Reshaping a nanobody's contacts with RuvC

An arginine stands out at the edge of a largely hydrophobic patch on RuvC, the crossover junction endodeoxyribonuclease, here from the Patescibacteria group. The starting nanobody places both a negative and a positive charge beside it. All structures here are computed models, and the effects on binding are predictions that no experiment has checked.

Target sequence: MRNEKTTILGIDPGYGRLGYAILKKTPKKEELLEYSCIENPAGRKYHEKISTITQKIEEIIKKFRPSVLAIEKIYFNKNQKTALQVAEVKGIIIHLALKNKMKIIEYTPLQVKIATCGYGKASKNQMIKMVNLLTDLKKTPKHDDTYDAIALCLTCAARNEHLWTKYSI

Starting nanobody, numbered sequentially along its chain: QVQLQESGGGLVQSGGSLRLSCAASRNIRSFDNMGWYRQAPGNQRELVASIFAFGYTDYVDSVKGRFTISRDIAENTVYLQMNSLNPEDTAVYYCKGTRADDDRRLDYWGKGTQVTVSS

Predicted starting complex, target first:
Amino acid sequence: MRNEKTTILGIDPGYGRLGYAILKKTPKKEELLEYSCIENPAGRKYHEKISTITQKIEEIIKKFRPSVLAIEKIYFNKNQKTALQVAEVKGIIIHLALKNKMKIIEYTPLQVKIATCGYGKASKNQMIKMVNLLTDLKKTPKHDDTYDAIALCLTCAARNEHLWTKYSI
Amino acid sequence: QVQLQESGGGLVQSGGSLRLSCAASRNIRSFDNMGWYRQAPGNQRELVASIFAFGYTDYVDSVKGRFTISRDIAENTVYLQMNSLNPEDTAVYYCKGTRADDDRRLDYWGKGTQVTVSS
């Protein structure tokens, strides 16, 4: 028996704000089930921010039971002050995904832009336009981080059948 | 090595139709997008039509309503249906596939097929 349903959790990892989206993929269509942003209030201590993110991601995984995590590949820049904190958040998310037996696929910004916009130098506004065209959003996201998470889901959905499907005999 | 092979070009009278085919040596779903470009003598190569991994299509204004890009994933083939052809459509038509591999864009081009539209 072949179960062709796949539920993708897309995450744009962030320290103060983390975008996420849940996309259900069937052979015939893709459906966004939820998309939002986890925000930490200003002034909250670093480890309290981590606890909030961990709890909310665990709740999302239990609610939607995704089988795939699509997450942005992090590139370090010597001048990026929060890069280490973002990497720690990403590590926690990967651990939670593995604990729940999810497959993990990382995408670069170039991969996301080419998959969604057809153009590697696409602007953020062009990507937002394409996300709106490719999906029928009922509620307009307040933050670009949410659009980035949706784009990760769409990239995974577009590429998944020939990149991570096991070979048959 | 990925290979793209165009076919279906030729000579056609103004107002006629042609269908170009681009056969790929690997699964066309492995490309993030595919498209058709054309180059008339003395001109730069220009985009004609694109088809994205999601099936979304886009066209240059001069061919909208006349040309249709499509694909058959089972046959690993991308098509360009060209209707209402005029002499300004005369060019060598090239198939292109694009894939992002980490931070590297990989472009694959066919060798081209000549389309000539006579008066």

That arginine is the target's R159, which forms a salt bridge with D32 in the nanobody's CDR1 loop and lies near R99 in CDR3. CDR2 lays aromatic side chains over target M130, L134, L154 and A158, while CDR3 runs past target I114 toward Y75. Each mutant is built on the best design so far, the incumbent, and compared with it. Replacements always refer to the nanobody.

The first mutant is D102G/D103L in CDR3, and its predicted effect is negative. It removes the carboxylates that form a salt bridge with target K73 and a hydrogen bond with target Y75. The mutant cannot be placed reliably on RuvC, so neither loss can be singled out.

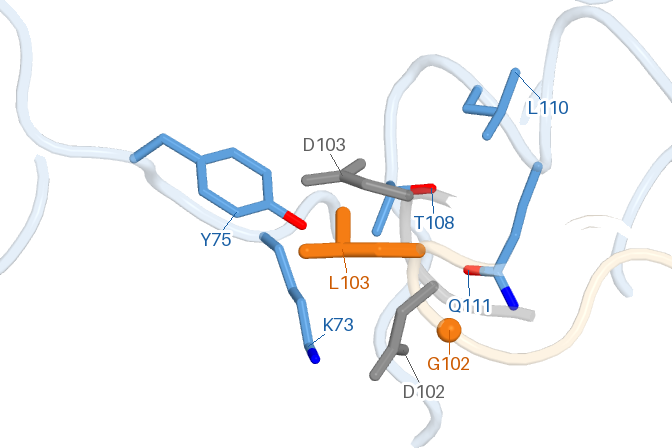
D102G/D103L near target K73, Y75 and T108, with old side chains in gray, new ones in orange and target residues in blue. Dashes in these pictures mark polar contacts in a single prediction; the text counts only contacts that most of the models share.

Spanning CDR1 and CDR3, D32Y/D102S also has a negative predicted effect. Neither tyrosine nor serine carries the charge that pairs with target R159 or K73. That may contribute, but the binding geometry is uncertain. The starting design stays.

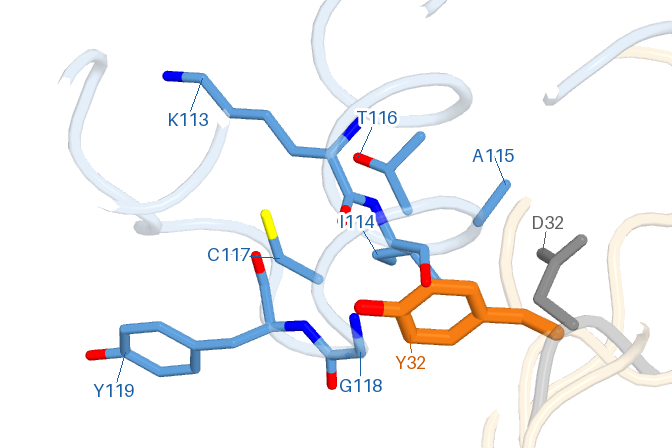
D32Y laid onto the earlier design's pose, beside target residues K113 through Y119.

With F52I/R105Q, the predicted effect is positive. In CDR2, the smaller isoleucine only grazes target C117, G118 and M130, where phenylalanine rested. Nanobody N33 now meets target G118 and hydrogen-bonds to its backbone, perhaps because the ring is out of the way. In CDR3, glutamine keeps arginine's contact with target I114 without the charge. Either replacement could be responsible, and both enter the incumbent.

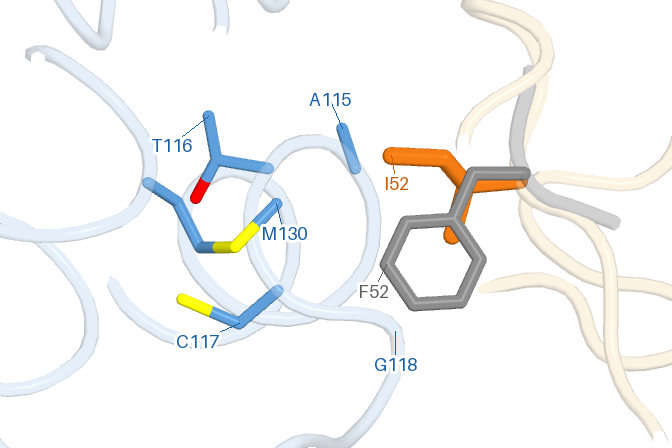
F52I beside target C117, G118 and M130.

D101H, in CDR3, is predicted to be neutral. Aspartate and histidine alike merely brush target Q111, so their chemistry probably matters little. Nanobody I52 picks up a contact with target L134, but the incumbent stands.

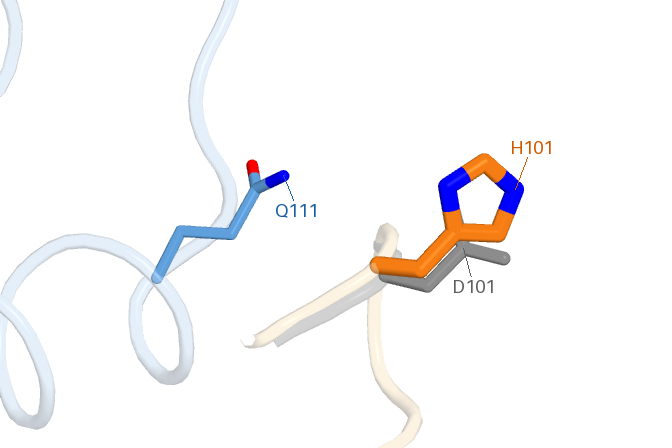
D101H beside target Q111.

Next door, A100L has a strongly negative predicted effect. Alanine nestles against target L110, Q111 and I114 while its backbone hydrogen-bonds to Q111 and R159. Leucine probably needs more room than this close approach allows, though the mutant yields no dependable model to confirm it.

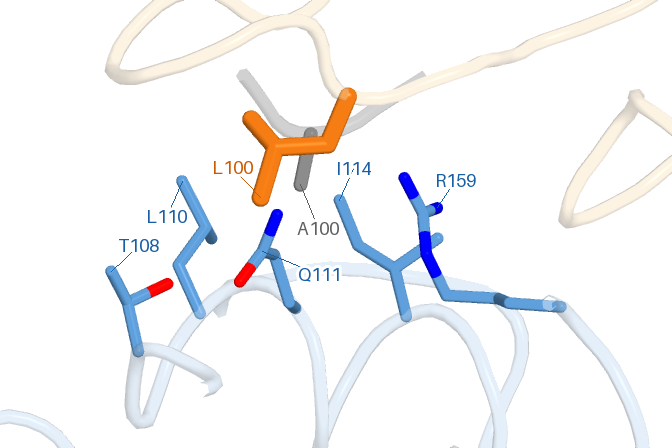
A100L among target L110, Q111, I114 and R159.

For D101M/R104G in CDR3, the predicted effect is negative. Both positions stay at the fringe of the interface, yet nanobody A100 loses its packing against target L110. The replacements may act indirectly, by changing the loop's shape or flexibility.

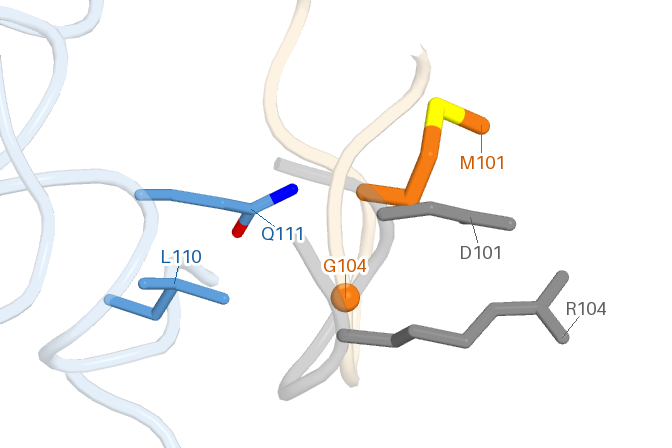
D101M/R104G near target L110 and Q111.

A53V/A100M enlarges alanines in CDR2 and CDR3, and the prediction is strongly negative. In the incumbent, A53 only skims target A158, whereas A100 fits closely against the target. No reliable complex emerges. Crowding at position 100 would agree with the leucine result, although the valine may contribute.

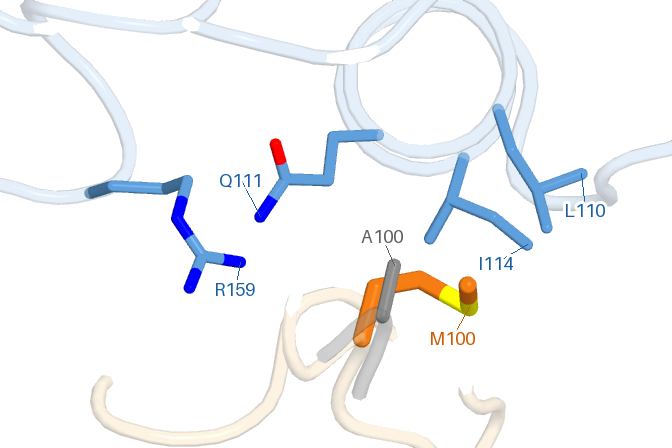
A100M among target L110, Q111, I114 and R159.

On the current incumbent, D32Y/D102S again has a negative predicted effect. This time the contacts can be read. Tyrosine lies against target I114, A115 and R159 and hydrogen-bonds to that arginine, while serine keeps the backbone hydrogen bond to target T108. However, the salt bridges to target R159 and K73 vanish, and nanobody A100 loses its packing on target L110 and its backbone bonds to Q111 and R159. The ring may be displacing CDR3, at a cost that new contacts with target L134 and G120 do not repay.

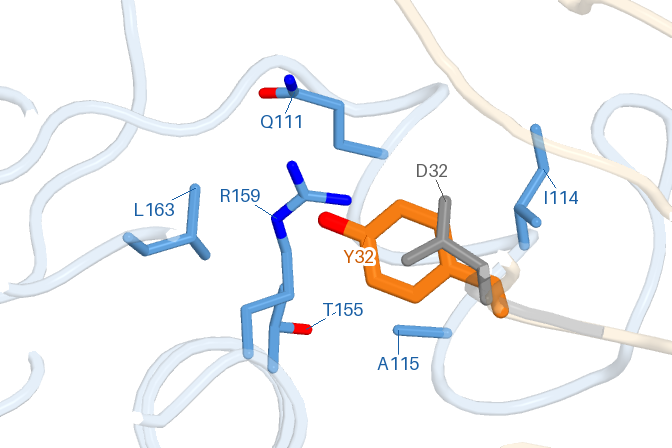
D32Y near target I114, A115 and R159.

The predicted effect of Y56R/T98N is strongly negative. In the incumbent, the CDR2 tyrosine covers target M130 and L133, and the CDR3 threonine leans on target I114. More polar side chains plausibly suit these greasy surfaces poorly, but the mutant's placement is too uncertain to apportion the blame.

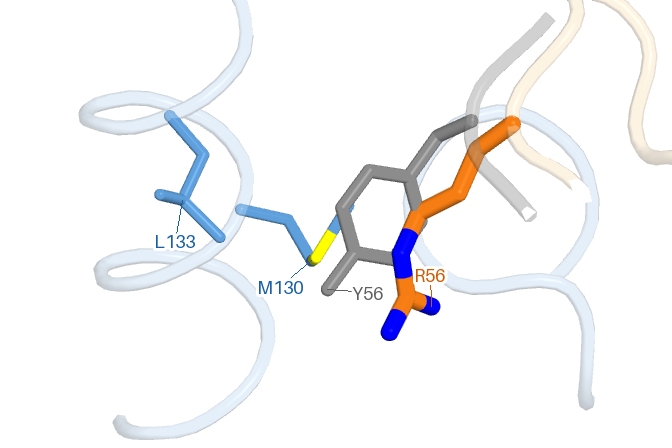
Y56R beside target M130 and L133.

F54L, in CDR2, has a strongly positive predicted effect. Leucine retains the hydrophobic contacts with target L134, L154 and A158 and drops the ring's contact with the target's acidic E30. Nanobody I52 now reaches target L134, and Q105 hydrogen-bonds to the backbone of target G120. The smaller side chain seems to let the nanobody seat better, and this mutant becomes the incumbent.

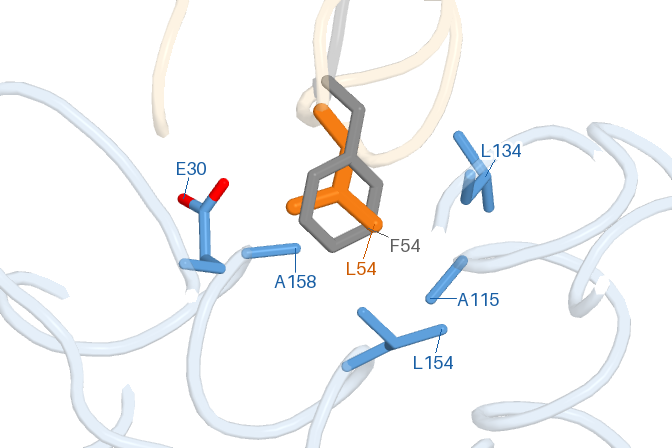
F54L among target E30, L134, L154 and A158.

For R26Y/Q105F, the prediction is strongly negative. Position 26 in CDR1 makes no lasting contact in either form. Phenylalanine at 105 rests on target L110 and I114 but cannot supply glutamine's hydrogen bond to G120, and nanobody A100 loses its packing on target I114. This points to Q105F without isolating it.

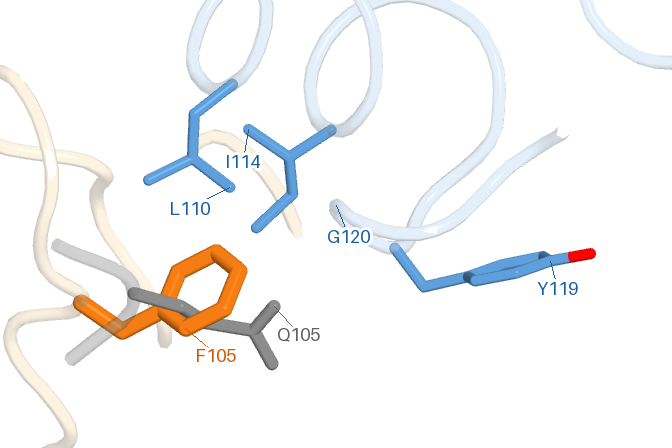
Q105F near target L110, I114 and G120.

The CDR1 replacement R29K comes out neutral in the prediction. Lysine forms a salt bridge with target E161, whereas the incumbent's arginine has no steady partner. Such peripheral charge pairs may gain little in competition with water, and the replacement is not kept.

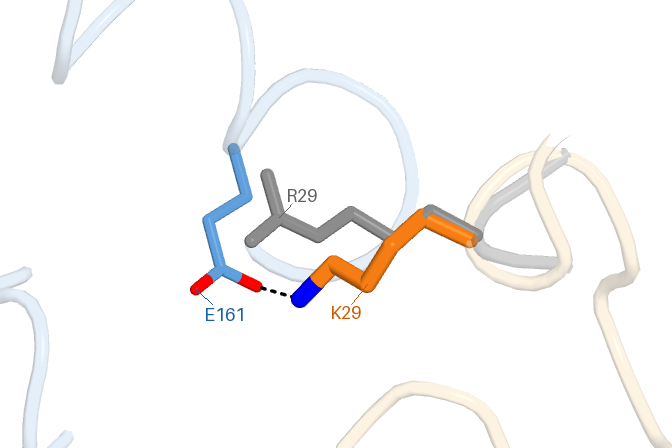
R29K beside target E161.

S30A/D103F leaves predicted binding about the same. Position 30 in CDR1 has no stable contact either way. Phenylalanine packs against target Y75 and T108, which aspartate only grazes in the incumbent, but this brings no evident benefit and the incumbent remains.

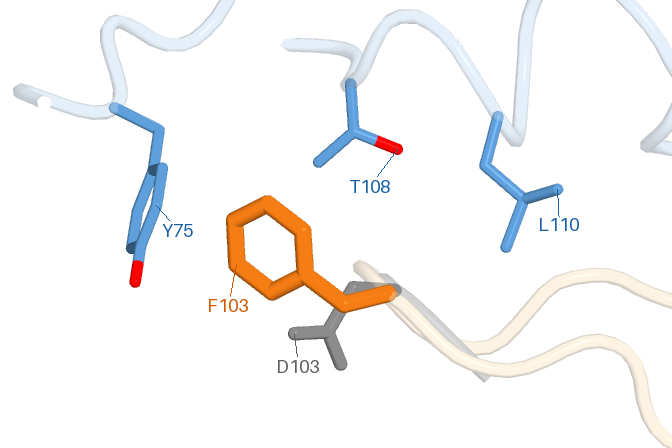
D103F near target Y75, T108 and L110.

In CDR3, R99Q/D102N likewise has a neutral predicted effect and is set aside. It removes a positive charge near target R159, and nanobody D103 gains a hydrogen bond to target Y75. Against that, the salt bridge to target K73 goes, as do A100's packing on target L110 and its backbone bond to Q111. Gains and losses may cancel.

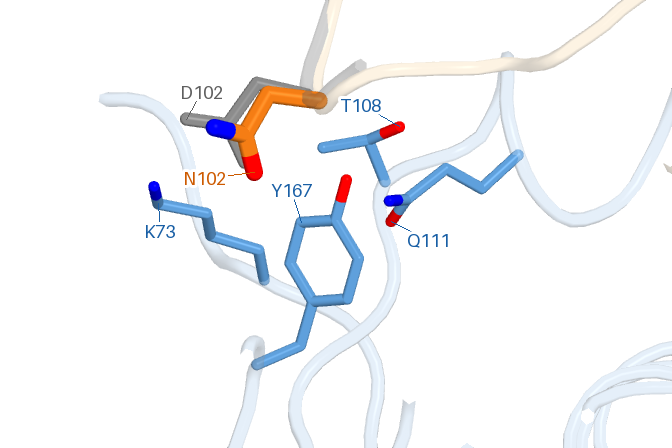
D102N near target K73, T108 and Q111.

With D101N/Q105N, the predicted effect is negative. Position 101 still hardly meets target Q111. At 105, asparagine is a methylene shorter than glutamine, and it loses the bond to target G120 and most of the contact with I114. Reduced reach is a likely explanation, though nanobody L54 also comes against target E30.

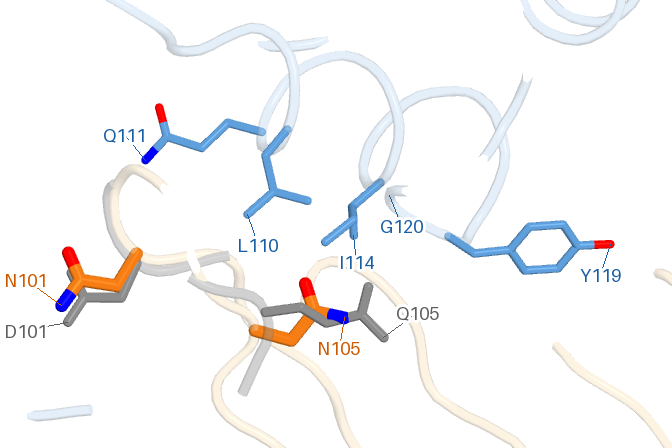
D101N/Q105N near target Q111, I114 and G120.

A100G/D102G puts glycines into CDR3, and the predicted effect is positive. Alanine's packing and the salt bridge to target K73 disappear, along with nanobody T98's contact with target I114. Yet the backbone hydrogen bonds to target Q111, R159 and T108 survive, and nanobody D103 packs against and hydrogen-bonds to target Y75. Glycine may let the loop hold these bonds with less strain. The pair is carried forward together.

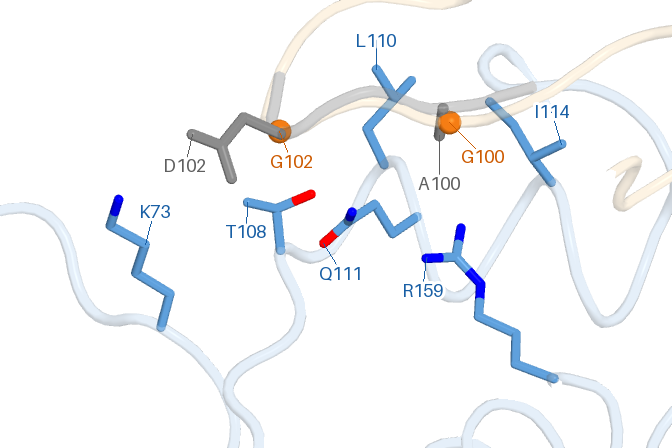
A100G/D102G near target K73, T108, Q111 and R159.

The best design overall is F52I/F54L/A100G/D102G/R105Q, which has a confidently modeled interface and is predicted to bind far better than the start.

Final sequence: QVQLQESGGGLVQSGGSLRLSCAASRNIRSFDNMGWYRQAPGNQRELVASIIALGYTDYVDSVKGRFTISRDIAENTVYLQMNSLNPEDTAVYYCKGTRGDGDRQLDYWGKGTQVTVSS

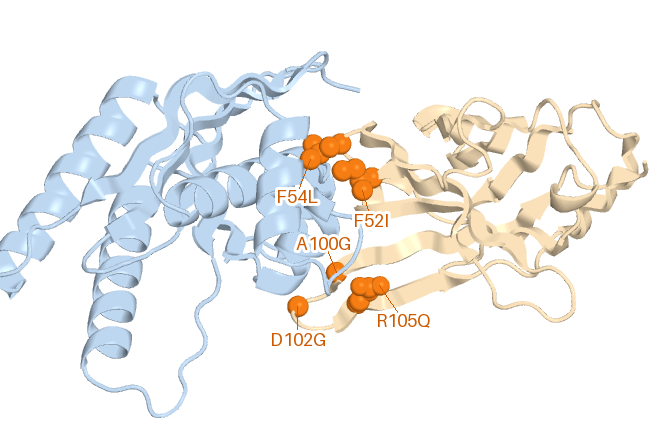
The final complex, with RuvC in pale blue, the nanobody in pale orange and the side chains that differ from the start as orange spheres.

For this face of RuvC, the predictions favor medium-sized aliphatic side chains at nanobody positions 52 and 54, against the hydrophobic patch around target L134, with the clearest evidence for leucine at 54. They favor keeping tyrosine at 56 over target M130 and L133, and aspartate at 32 opposite target R159. The amides of nanobody N33 and Q105 reach the target backbone at G118 and G120.

The middle of CDR3 appears to rely on its backbone. Glycines at 100 and 102 are favored as a pair with D103 retained, whereas glycine at 102 alongside leucine at 103 is not. The predictions argue against bulk at 100 and, from paired replacements only, against a shorter or aromatic residue at 105 and added polarity at 56 and 98. Extra contacts at the rim, from positions 29 or 103, offer little expected gain.